Shaping a minibinder for a Mesorhizobium chemotaxis protein

A tryptophan offers its broad, flat ring on a helical face of our target, a methyl-accepting chemotaxis protein from an unclassified Mesorhizobium. Around it lie a phenylalanine and several small alanines, with polar and charged residues farther along the helices.

The target sequence: MTKEQGEVPFISPSWWRETETPRWVLALSTVSMALATLAGTYGVESMLWSRQQRAAEVNALIDSTREFQVYAAAFSTEMFSDKAVSTATRSKLIENLNDQFARTKTLPVKVAKVAEKELADYQSKILSMNAIVQKTDDLMSMKDFWTAASNLTASRKTLDLKLQAAI

The starting binder, 74 residues long: EKKKKKIKELLSMLRPFIFWLRNLYLDSVVDKEEDDDDDDDDGEEELLGILVNAFSMYRALKYKLAKLEKEEEK

Folding the sequences together gives this model.
Amino acid sequence: MTKEQGEVPFISPSWWRETETPRWVLALSTVSMALATLAGTYGVESMLWSRQQRAAEVNALIDSTREFQVYAAAFSTEMFSDKAVSTATRSKLIENLNDQFARTKTLPVKVAKVAEKELADYQSKILSMNAIVQKTDDLMSMKDFWTAASNLTASRKTLDLKLQAAI
Amino acid sequence: EKKKKKIKELLSMLRPFIFWLRNLYLDSVVDKEEDDDDDDDDGEEELLGILVNAFSMYRALKYKLAKLEKEEEK
Repeated sequence: MTKEQGEVPFISPSWWRETETPRWVLALSTVSMALATLAGTYGVESMLWSRQQRAAEVNALIDSTREFQVYAAAFSTEMFSDKAVSTATRSKLIENLNDQFARTKTLPVKVAKVAEKELADYQSKILSMNAIVQKTDDLMSMKDFWTAASNLTASRKTLDLKLQAAI
Repeated sequence: EKKKKKIKELLSMLRPFIFWLRNLYLDSVVDKEEDDDDDDDDGEEELLGILVNAFSMYRALKYKLAKLEKEEEK
């Protein structure tokens, strides 16, 4: 008994499609579409990841600035009290300034190149502000502190415009 | 006399502090209006609280100084 009905079934178009064409062709189509979907998804995900990485670094720098403003206000408030300025508050300001400086050095090359001048100015203002924070120890020196903080903020507004354009 | 001198020093420094703080707060508010109505970022409210406290301190010290100057004239 030979179950090789191949002599007759191959003549029938419906048998041929069911046995040979649909299964193999469907499998190849499915694998091909799966591979194309994976390649497309990976490519899109890779581009979005790169852009997300650039945006994340810029946003982290922006968030650091907001922290600086709050810490600077707190430091100022402590100067109006009869207590010595907290070592913790001064340390937080210095840590924030160092963190901001480091973030300006590690921005993606594409972003850093677009805002090169504005970054250099901001870095200079960070260094000036850091020096003022370290030496400010009485109320009467606070005018220099607020002047340096204002210069830092003004420099940062210019920088932010360039950074947002570079994302 | 020592108190009067200290109050004058505090007032002379509170004016520039309040000016700086007001500008800082206003810049923070302008930047925020275009983004999100969510309150995840508390920095604006914290700055406003500090600003209100600085105004209150300024007014209290002005009142105390005026009181001390009246007592001196008597």

Every structure here is a computer model of the two proteins together, and every outcome is a prediction drawn from such models, with nothing measured.

That tryptophan is W146. At the start, M13, P16, F17 and W20 on the binder's first helix gather around it, while M13, L14 and F17 meet the target's F80. The binder's second helix rests against target V70 and A73. Each mutant is built from, and compared with, the best design so far, which we call the incumbent.

1. Predicted binding strength for the K32A mutant seems level with the incumbent. Neither lysine nor alanine at this first-helix position keeps a lasting contact with the target. A salt bridge between binder K6 and target D82 disappears at no apparent cost. The starting design stays.

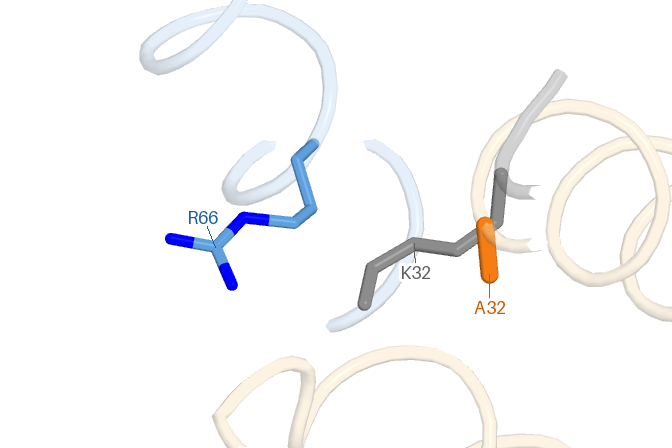
K32A near target R66, with the old side chain in gray, the new one in orange and the target in blue. These views use one predicted model apiece and draw its polar contacts as dashes; the discussion ignores those that don't recur across predictions.

2. With F17Y, the predicted interaction is badly undermined. The binder's F17 nestles against target S76, F80 and W146, whereas the mutant has no dependable modelled placement. Tyrosine adds only a hydroxyl, which suggests that this spot lacks either the room or a hydrogen-bond partner for it.

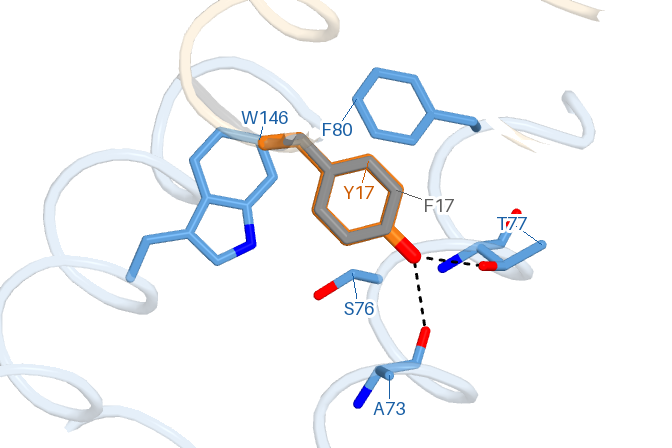
F17Y among target A73, S76, T77, F80 and W146.

3. Given E46T, the binder is predicted to perform like the incumbent. Glutamate and threonine at this second-helix position both lean on target V70, so the contact seems not to need a negative charge. E46 stays.

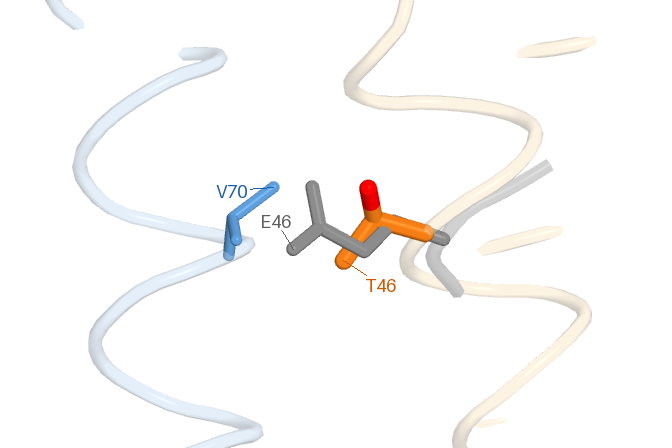
E46T beside target V70.

4. Relative to the incumbent, L21Q+D27N+E46R makes a far poorer predicted binder, with no convincing bound arrangement. Beforehand, binder L21 grazes target A73, binder D27 pairs with target K157, and binder E46 rests on target V70. Losing the salt bridge, making position 21 polar or reversing a charge could each hurt, but their effects cannot be separated.

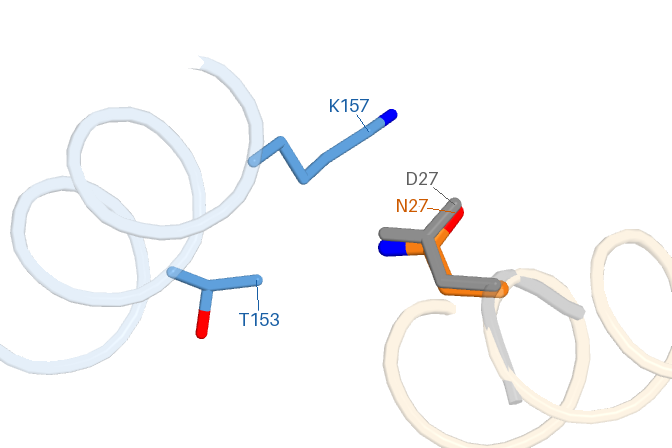
D27N with target T153 and K157, the mutant overlaid on the earlier design's pose.

5. Computed binding strength for M13F is far lower than for the incumbent. The binder's methionine lies among target F80, L139, M140, M142, K143 and W146, and the mutant cannot be placed reliably. A flexible, unbranched chain probably follows the contours of this pocket in a way that a rigid ring cannot.

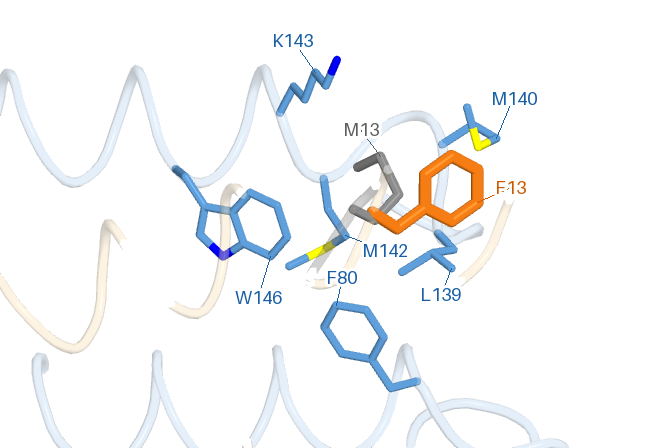
M13F overlaid on the earlier pose, among target F80, L139, M140, M142, K143 and W146.

6. With I50F, the modelled interaction is reinforced. Isoleucine on the binder's second helix reaches only target A73, while phenylalanine spreads across A73, A74 and T77. Those small side chains plausibly leave a shallow surface that a ring covers well. Binder F17 also picks up target T77, although binder K6 loses its bridge to target D82. This mutant becomes the incumbent.

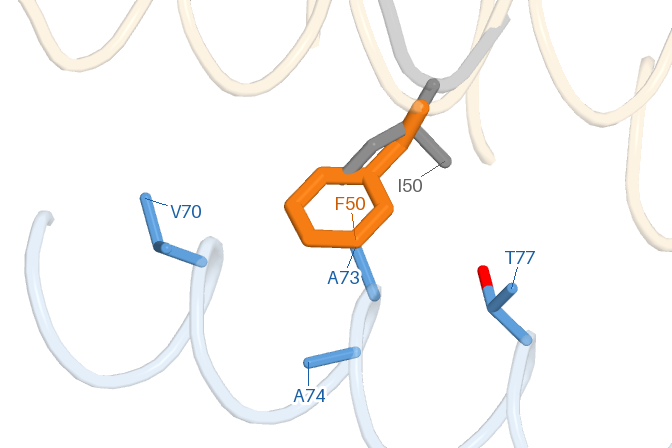
I50F with target V70, A73, A74 and T77.

7. Carrying L21P, the binder is expected to underperform the incumbent by a wide margin. The leucine only brushes target A73, yet the mutant finds no clear way to sit on the target. Proline lacks a backbone amide hydrogen and may distort the first helix right beside the binder's W20.

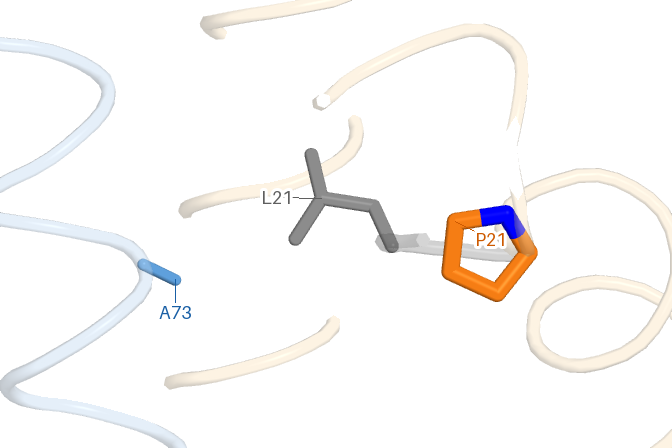
L21P overlaid on the earlier pose, next to target A73.

8. Compared with the incumbent, P16Y+F17L+L21A gives a much poorer binder in the prediction. Binder P16 and F17 normally share target W146, with F17 also meeting target S76, T77 and F80. The mutant's position is too uncertain to read contacts from. Losing the ring at 17 is a plausible cause, but the bulkier residue at 16 or the smaller one at 21 may contribute.

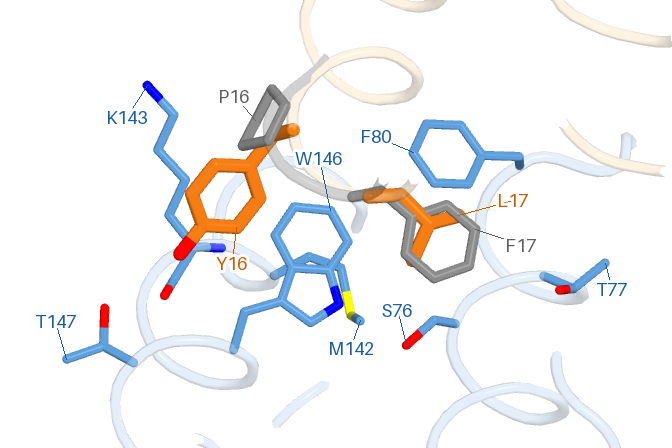
P16Y and F17L overlaid on the earlier pose, with target residues including S76, F80, K143 and W146.

9. The D41E mutant is predicted to bind about as tightly as the incumbent. This binder loop position pairs with target R66 in the starting model, but has no stable partner in the incumbent, and the longer glutamate finds none either. D41 stays.

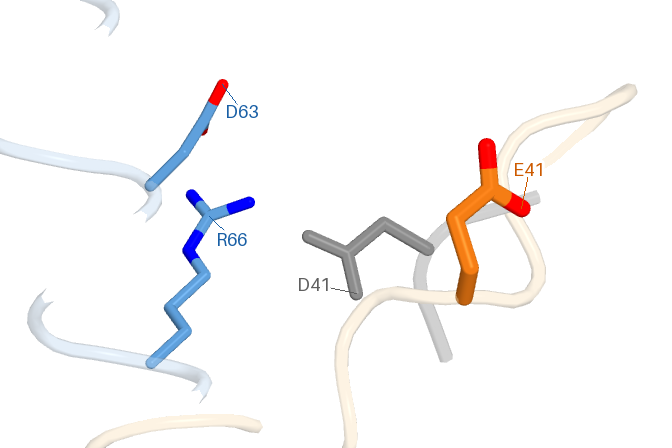
D41E near target D63 and R66.

10. Predicted binding strength for F17A falls far below that of the incumbent. Alanine removes the ring lying against target S76, T77, F80 and W146, and no trustworthy complex emerges. Taken with F17Y, this suggests that the site needs both the bulk of phenylalanine and its nonpolar edge.

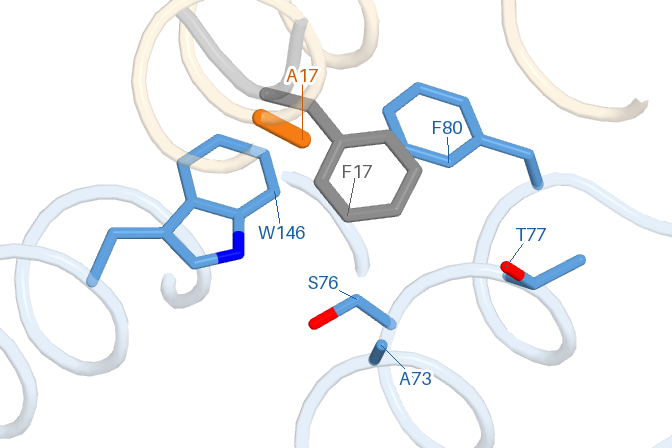
F17A overlaid on the earlier pose, among target A73, S76, T77, F80 and W146.

11. With L24Q, the computed interaction is strengthened. Leucine on the binder's first helix simply rests against target Q69, whereas glutamine hydrogen-bonds to both Q69 and T153. An amide appears to suit this polar stretch better. Nearby, binder D27 gains a hydrogen bond to target Q69 and a salt bridge to target R156, and binder D31 pairs with target R66. L24Q joins I50F in the incumbent.

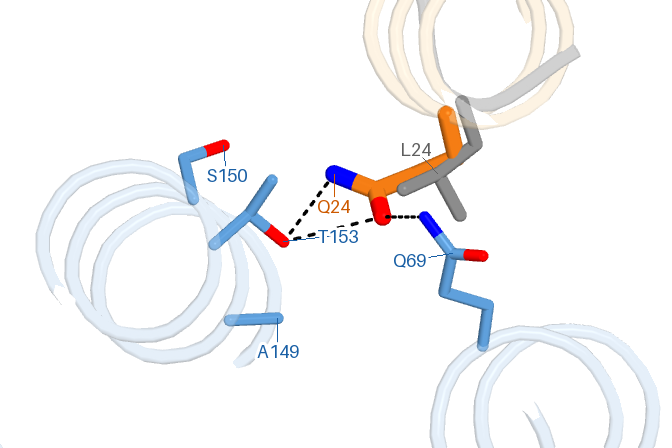
L24Q with target Q69, A149, S150 and T153.

12. Given W20F, the binder performs like the incumbent in the prediction. The smaller ring keeps target W146 and A149 but lets go of A72 and A73. Binder L21 now settles against A73, perhaps making up the difference. W20 is retained.

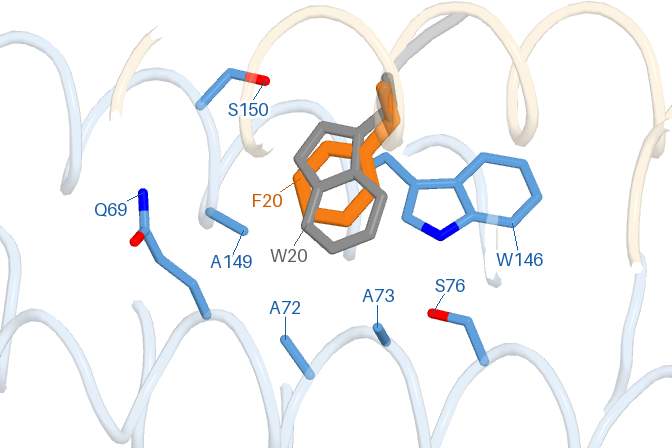
W20F with target residues including A72, A73, W146 and A149.

13. Relative to the incumbent, G43K makes an equivalent predicted binder. Glycine, early in the binder's second helix, scarcely reaches target V70, while lysine lies along E67 and V70 without forming a salt bridge. The added contact brings no clear gain, and the incumbent is unchanged.

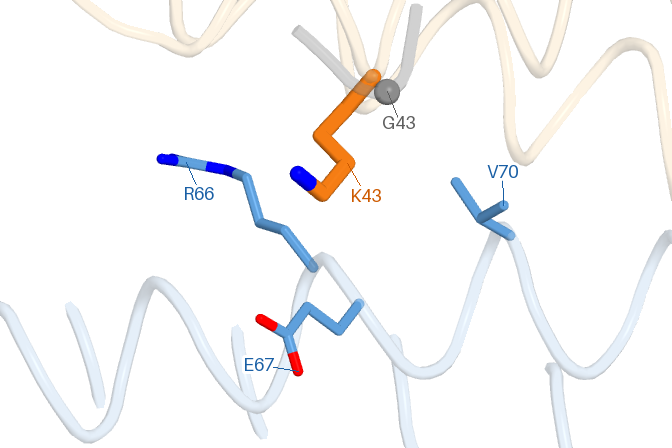
G43K beside target R66, E67 and V70.

14. The L10K+D39F+G43K mutant is predicted to bind more tightly than the incumbent. Binder L10 only skims target F80 and L139. Lysine lays its hydrocarbon stem against both, hydrogen-bonds to the F80 backbone and forms a salt bridge with target D82. In the binder's loop, F39 covers target I62, D63 and R66, where aspartate has no lasting contact, and binder K43 meets target R66, E67 and V70. Target R66 also gains hydrogen bonds to binder S28 while losing its bridge to binder D31. Since G43K alone is neutral, the gain probably involves K10 or F39, but neither is tested alone. All three are carried forward.

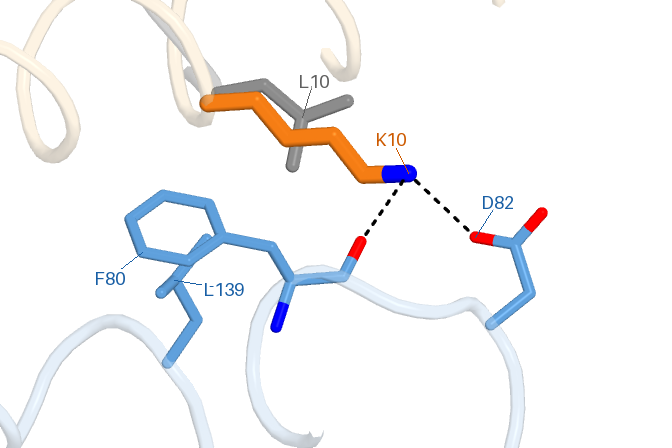
L10K with target F80, D82 and L139.

15. Expected binding strength for M13S+Q24M+D31N is far lower than for the incumbent. Serine at binder position 13 keeps only target F80, vacating the rest of the methionine pocket. Methionine at 24 touches target Q69 but gives up the hydrogen bonds to Q69 and T153. Asparagine at 31 loses a salt bridge to target R156, though it also removes a negative charge near target D160. The emptied pocket and lost polar bonds are likely causes, with no single substitution isolated. The incumbent stands.

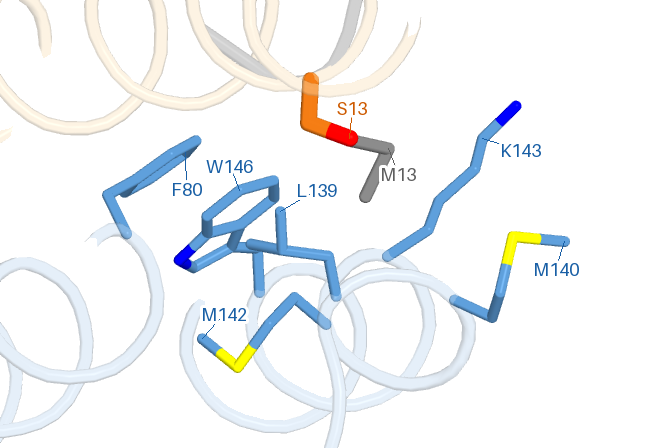
M13S among target F80, L139, M140, M142, K143 and W146.

The best design overall is mutant 14, which carries L10K+L24Q+D39F+G43K+I50F. It is predicted to bind far better than the starting design, and its interface is modelled with confidence.

Its sequence: EKKKKKIKEKLSMLRPFIFWLRNQYLDSVVDKEEDDDDFDDDKEEELLGFLVNAFSMYRALKYKLAKLEKEEEK

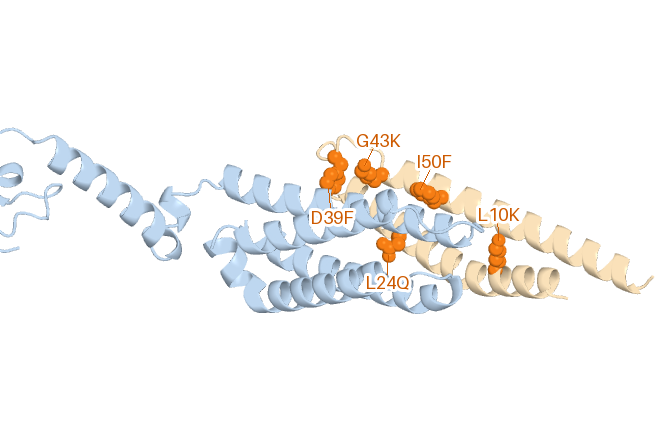
The whole final complex, with the target in pale blue, the binder in pale orange and the side chains that differ from the start as orange spheres.

So what does this target want? The predictions favor a closely fitted nonpolar core around its F80 and W146, with a flexible methionine at binder position 13 and phenylalanine at 17. Position 20 accepts either tryptophan or phenylalanine, and a ring at 50 suits the target's A73, A74 and T77.

Beyond that core, they favor polar partners: glutamine at binder position 24 for target Q69 and T153, with the aspartate at 27 facing target R156 and K157. Lysines at 10 and 43 and phenylalanine at 39 help as a group, while the single substitutions tried at 32, 41 and 46 make little difference.

The predictions argue against a rigid ring at 13, against adding a hydroxyl or removing the ring at 17, and against proline at 21. Shrinking residue 13 or neutralizing the binder's acids at 27 and 31 also looks risky, though that evidence comes only from combined substitutions.